Fitting a minibinder to ribosomal protein S24e

How does a small helical protein cover exposed aromatic rings while also accommodating the charged side chains and polar backbone around them? Greasy surfaces gain from being buried, but polar groups pay for losing water unless they find new partners. That is the problem at this site on 30S ribosomal protein S24e from Candidatus Parvarchaeota.

The target sequence, which may be one domain of the protein: MKLEVTGESSNEFFDRKTVDFYVDFEKGEKVKLLDARKELSEKYKDGMLVVLTLKNMFGLRRMKGVAQLYSNETVAKSVLPRYVLKKNGLIEDAKEKEKK

The starting binder, 80 residues long: GDEEEDEREARALVAAVRRAFIDLNRKMNEKDPEKWEKWEGEFQELEELANGVYRNASPRRKPVGMRAVLRLLEEFEDLV

Modelled complex:
Amino acid sequence: MKLEVTGESSNEFFDRKTVDFYVDFEKGEKVKLLDARKELSEKYKDGMLVVLTLKNMFGLRRMKGVAQLYSNETVAKSVLPRYVLKKNGLIEDAKEKEKK
Amino acid sequence: GDEEEDEREARALVAAVRRAFIDLNRKMNEKDPEKWEKWEGEFQELEELANGVYRNASPRRKPVGMRAVLRLLEEFEDLV
Repeated sequence: MKLEVTGESSNEFFDRKTVDFYVDFEKGEKVKLLDARKELSEKYKDGMLVVLTLKNMFGLRRMKGVAQLYSNETVAKSVLPRYVLKKNGLIEDAKEKEKK
Repeated sequence: GDEEEDEREARALVAAVRRAFIDLNRKMNEKDPEKWEKWEGEFQELEELANGVYRNASPRRKPVGMRAVLRLLEEFEDLV
């Protein structure tokens, strides 16, 4: 896959950046949210990277994504939906904890 | 002076708005994740409004703007 950042904007109130990006993929290649998160984390090493959305573009071998880069992990976990945090592997599913 | 008072009030209101966002997020996550998806757009609009006031309002207007954001968050909380 090839990831391209197309825009950045800042939210200073939450001390974060919003990152817009595309992912171009090969025929038959499957791109998962966590794959995009890993690639973006290599580009944005100073902070906590959270992918909000990653959606196929109809009729193209391209995905459109939106991510957020938080400078403070505590802020990120306090203002993001739980399902978003789970998708990014940042918190555990309650069912997974039942094995204790 | 008056400028120092505005700055102190603005800092207090910024903190109150941050607390309100945190509390609202906690309540929505506790009630129903599906409900969160329904209201996600409105929540994000409020986040951008808070950022706009925080970033762009003059010291005199920032307390006014933050009070407006806080009122909208309270109304949103009653709705959800």

All structures and binding effects described here are computed predictions, not measurements. Each mutant is compared with the parent sequence, meaning the best design up to that point, and substitutions are always in the binder.

Is the V17->M, N25->D, E47->D mutant a stronger or weaker binder than the parent sequence? Prediction: much weaker. In the parent, V17 rests against target F13, N25 hydrogen-bonds to the backbone of target S78 and L80, and E47 forms a salt bridge with target R16. The mutant cannot be placed reliably. Aspartate lacks asparagine's side-chain hydrogen-bond donor, which may matter at position 25, but any of the substitutions could be responsible.

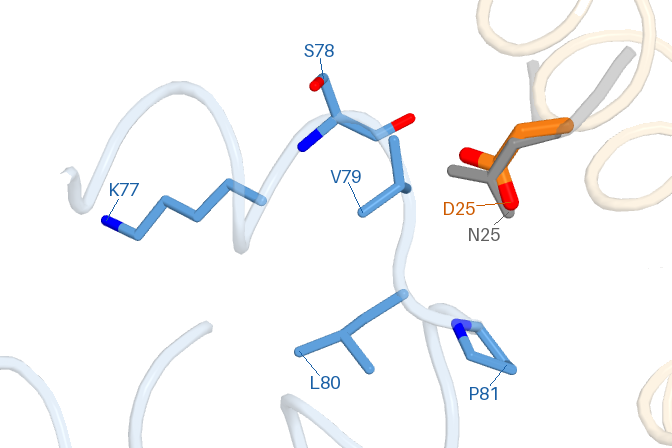
N25->D laid onto the parent's pose, with the old side chain gray, the new one orange and target K77 through P81 blue. In every panel, a dashed line is a polar contact in that particular model; the text goes by what most predictions agree on, which may be fewer bonds.

What are F21->L and R55->H likely to do to binding? Prediction: likely diminish it greatly. Binder F21 lies against target F13 and F14, and R55 against target E12. No dependable bound structure emerges for the mutant. Leucine may cover the rings poorly, though its effect cannot be separated from the histidine's.

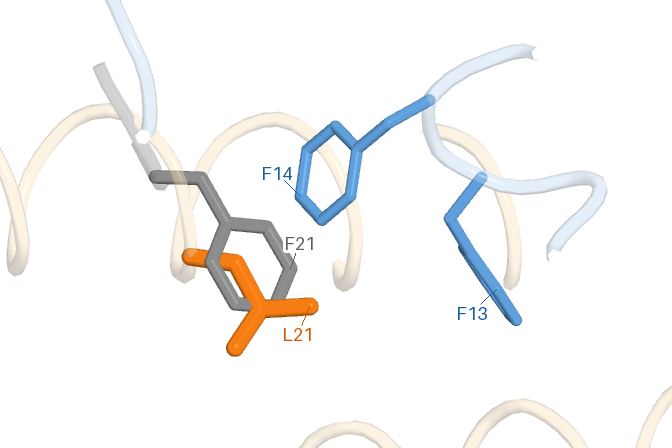
F21->L beside target F13 and F14.

Does N51->G hurt or help binding? Prediction: it helps greatly, and is carried forward. N51, in helix 2, hydrogen-bonds to the backbone of target S10, E12 and F13, whereas glycine only grazes target N11 and F13. Meanwhile, binder R55 gains a salt bridge to target E12. Removing the side chain may let the target loop settle more comfortably, outweighing the lost bonds.

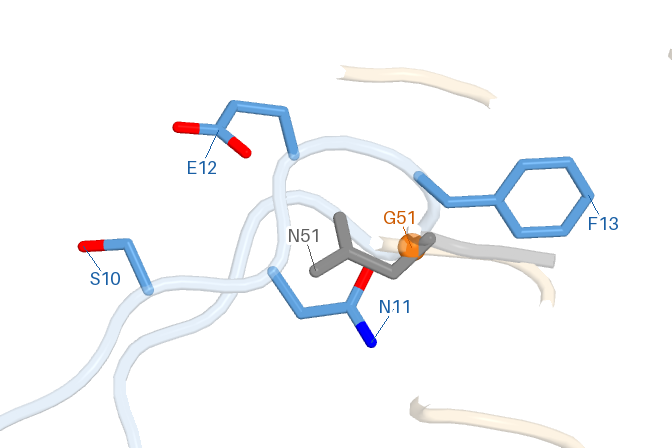
N51->G beside target S10 through F13.

How would V14->N and R55->Q change the interaction? Prediction: they would strengthen it, so both stay. Binder N14 makes fuller contact with target F13 than valine does. Q55 gives up the salt bridge and a bond to target S10's backbone, but lies against target N11 and E12 and bonds to E12's backbone. A closer fit at either position could explain the gain.

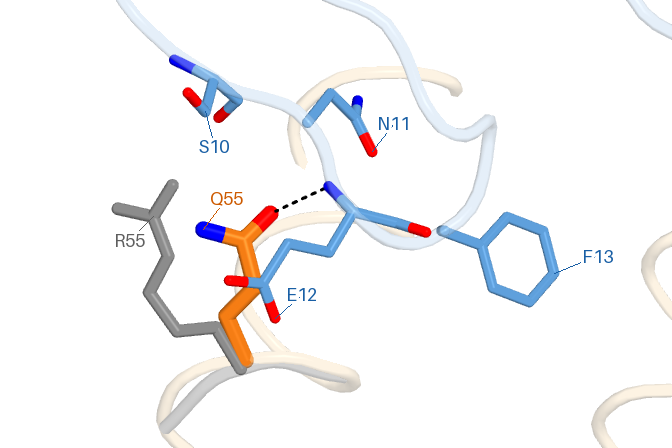
R55->Q beside target S10 through F13.

Does the E9->R, R18->M, E47->Q mutant hold the target more tightly? Prediction: seemingly not; its grip stays similar, and the parent sequence stands. Position 9 makes no lasting contact. M18 trades a bond to target F13's backbone for contact with both F13 and F14. Q47 replaces the salt bridge to target R16 with a hydrogen bond and also reaches target V79's backbone. These exchanges may roughly cancel.

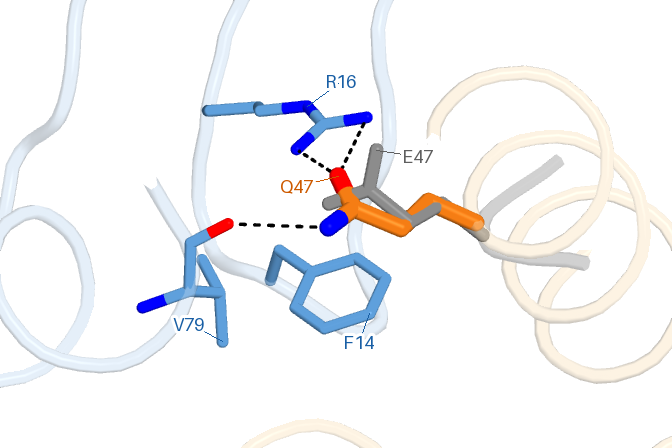
E47->Q among target F14, R16 and V79.

Is the E9->R, E48->D, L79->E mutant a stronger or weaker binder than its parent? Prediction: weaker. D48 keeps the salt bridge to target R16, and binder positions 9 and 79 have no stable target contact before or after. The contacts do not explain this loss.

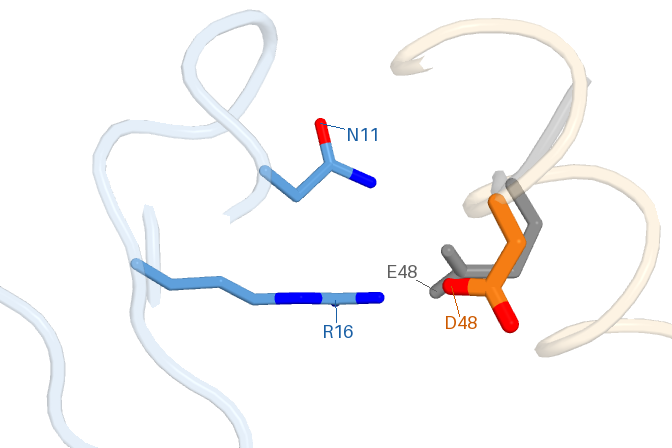
E48->D near target N11 and R16.

What are R18->M, F43->Y and E47->Q likely to do to binding? Prediction: likely enhance it, and all are kept. M18 again covers target F13 and F14, and Q47 hydrogen-bonds to target R16. Y43 retains phenylalanine's contact with target V79, adds P81 and bonds to V79's backbone. Since the other two substitutions are neutral alongside E9->R, the new hydroxyl is a plausible contributor, though it is not tested alone.

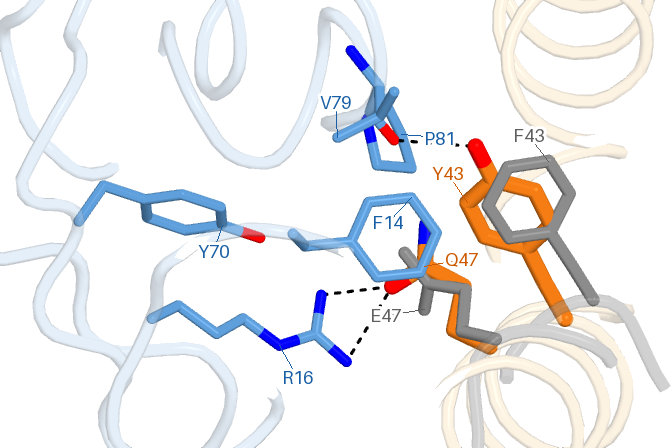
E47->Q and F43->Y among target F14, R16, Y70, V79 and P81.

Do I22->V, N29->D and E48->D hurt or help binding? Prediction: neither, so they are dropped. V22 still touches target S78, D29 keeps asparagine's contacts with target P81 and R82, and D48 still pairs with target R16. Similar shapes appear able to do the same jobs here.

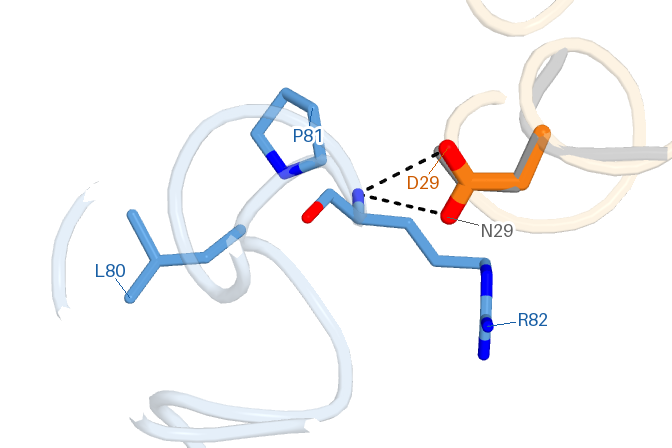
N29->D beside target L80, P81 and R82.

How would N14->S, V17->A and E37->R change the interaction? Prediction: they likely wouldn't, and the parent sequence stays. The smaller S14 and A17 only brush target F13, while position 37 leans on target Y83 with either charge. Binder Q47 gains a bond to target V79's backbone, which may offset the thinner packing.

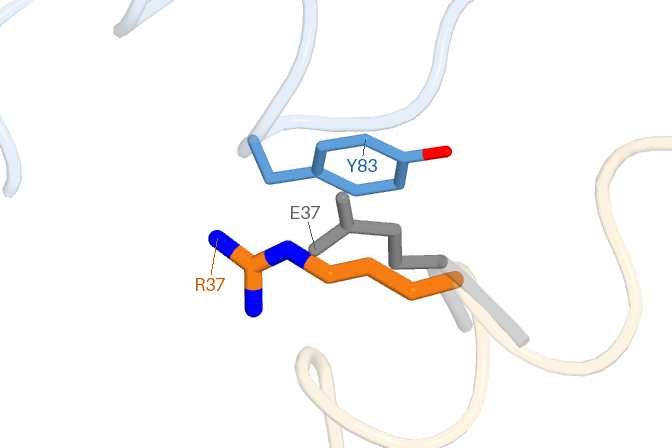
E37->R beside target Y83.

Does the F21->Y, A50->G mutant hold on more tightly? Prediction: seemingly not; its grip loosens. Y21 still meets target F13 and F14, but G50 nearly loses alanine's contact with F13, and binder W36 leaves target Y83. The cost could come from a hydroxyl in greasy surroundings, a missing methyl group, or both.

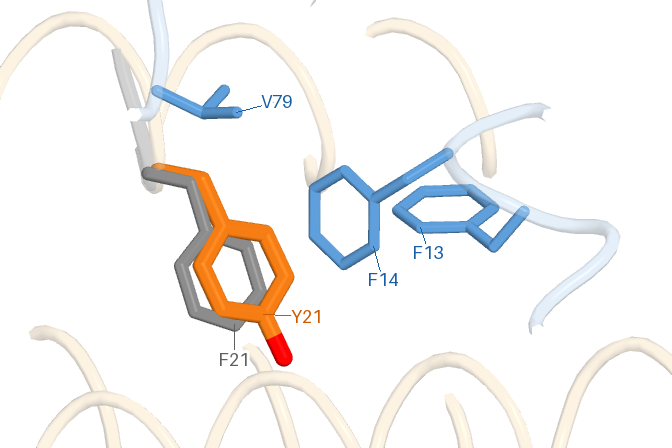
F21->Y among target F13, F14 and V79.

Is the N25->Y, E48->Q mutant a stronger or weaker binder than its parent? Prediction: much weaker. The model finds no trustworthy bound arrangement. A bulky tyrosine probably cannot reproduce N25's bonds to the backbone of target S78 and L80, and neutral glutamine cannot form E48's salt bridge to target R16. Either could contribute.

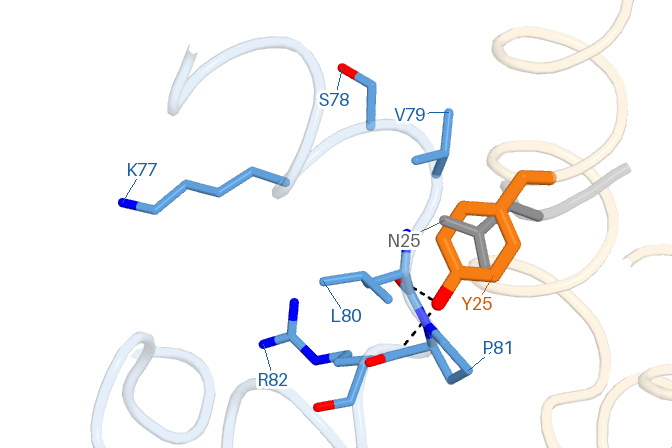
N25->Y beside target K77 through R82.

What is I22->V alone likely to do to binding? Prediction: likely nothing, so the parent sequence is unchanged. Both side chains reach from helix 1 to target S78, suggesting that isoleucine's extra carbon adds little.

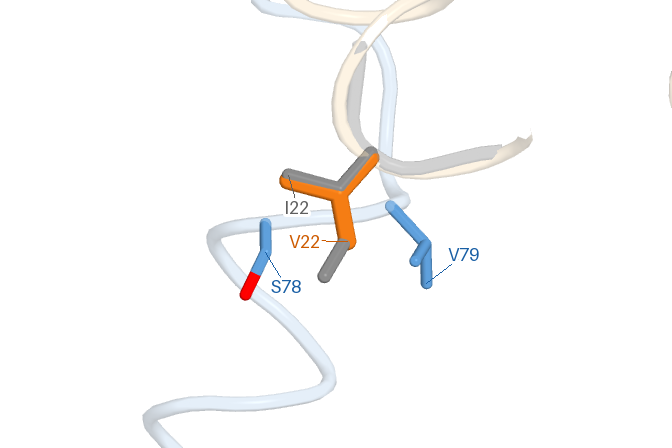
I22->V beside target S78 and V79.

Do F21->Y, N29->Q and Y54->R hurt or help binding? Prediction: they hurt badly. Each keeps its target neighbors: F13 and F14 for Y21, P81 and R82 for Q29, and E12 and F13 for R54. Binder Y43, however, loses its packing against target V79 and P81. Added polarity around the target's rings may be costly, but the contacts only partly explain so large a drop.

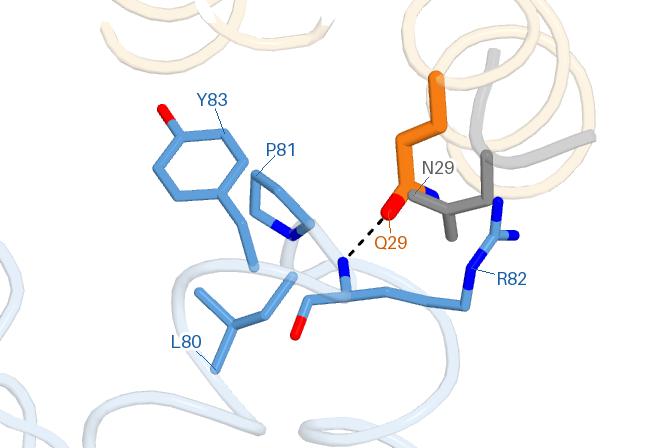
N29->Q beside target L80 through Y83.

How would I22->V, P33->E and P63->A change the interaction? Prediction: they would strengthen it, and this mutant becomes the parent sequence. E33 settles against target Y83, which proline only skims, while position 63 in helix 3 has no lasting contact either way. V22 stays on target S78, and binder N25 moves a backbone bond from target S78 to V79. Because I22->V alone is neutral, the proline replacements are the likelier cause, perhaps by letting the helices adjust.

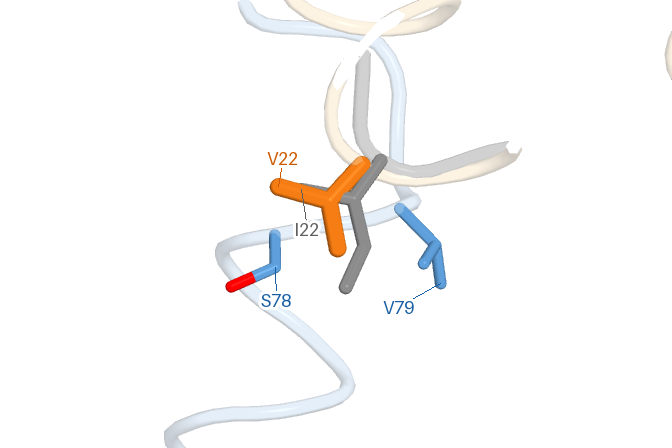
I22->V with target S78 and V79.

Does the N25->T, E40->I, Q47->Y mutant hold the target more tightly? Prediction: seemingly not; its grip loosens sharply. T25 keeps the bond to target V79's backbone but loses the one to L80. I40 exchanges a hydrogen bond with target Y83 for contact with target L52 and P81. Y47 bonds to target V79's backbone instead of R16. The added packing apparently cannot repay the lost polar partnerships.

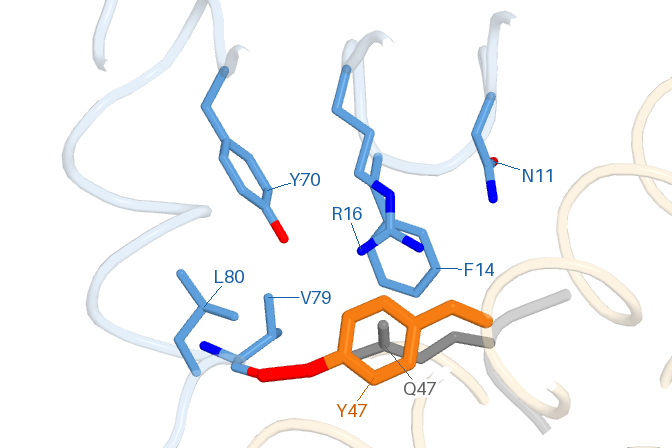
Q47->Y among target N11, F14, R16, Y70, V79 and L80.

Is the F21->H, E33->L, Y43->W mutant a stronger or weaker binder than its parent? Prediction: much weaker. The binder shifts on the target. H21 touches target F14 but no longer F13, L33 loses target Y83, and W43 loses the bond to target V79. With several supports gone together, no single substitution can be blamed.

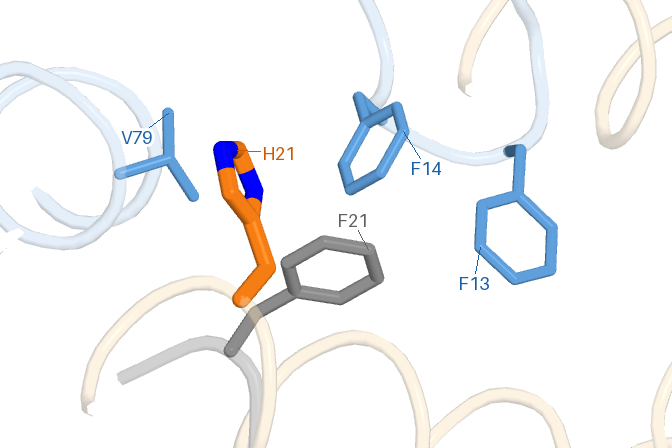
F21->H among target F13, F14 and V79.

What is E7->V likely to do to binding? Prediction: likely nothing, and it is not kept. Neither side chain at this helix 1 position makes sustained contact with the target, which fits the result.

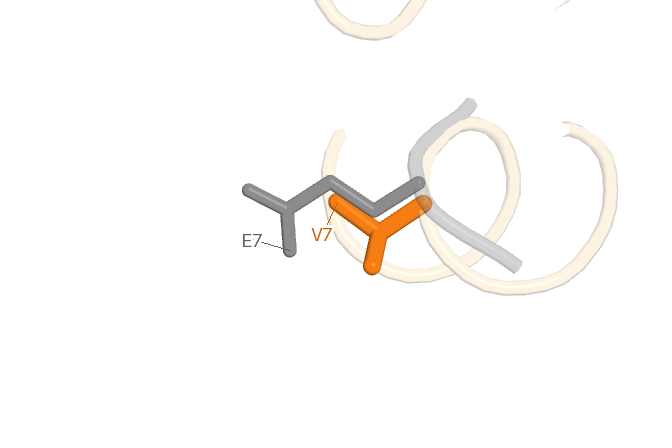
E7->V, with no target residue close enough to draw.

The best design overall carries V14->N, R18->M, I22->V, P33->E, F43->Y, E47->Q, N51->G, R55->Q and P63->A. It is predicted to bind far better than the starting binder, and its interface is modelled with confidence.

Its sequence: GDEEEDEREARALNAAVMRAFVDLNRKMNEKDEEKWEKWEGEYQELQELAGGVYQNASPRRKAVGMRAVLRLLEEFEDLV

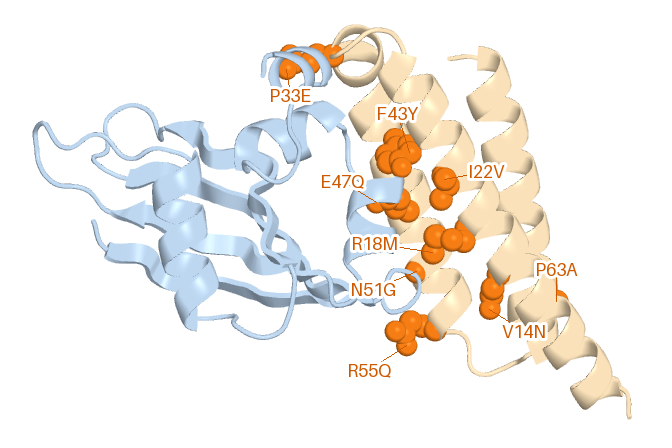
The final complex, with the target pale blue, the binder pale orange and side chains that differ from the start as orange spheres.

The predictions favor a largely nonpolar cradle for target F13 and F14. Binder M18 and F21 touch both rings, while N14, V17, A50, Y54 and M66 surround F13. Glycine at binder position 51 gives the clearest individual gain, suggesting that this target loop needs room more than it needs asparagine's hydrogen bonds.

Around that cradle, the favored design places polar side chains precisely. Binder N25, N29 and Y43 bond to the target backbone between V79 and R82. Binder Q47 and E48 engage target R16, Q55 meets target E12, and E33, W36 and E40 gather around target Y83. Binder positions 7, 22 and 37 appear tolerant of the changes tried.

The predictions argue against replacing binder F21 or N25. Every mutant that does so fares worse, although each also carries other substitutions. With the same caveat, they disfavor isoleucine at binder position 40, tryptophan at 43, tyrosine at 47, glycine at 50 and arginine at 54.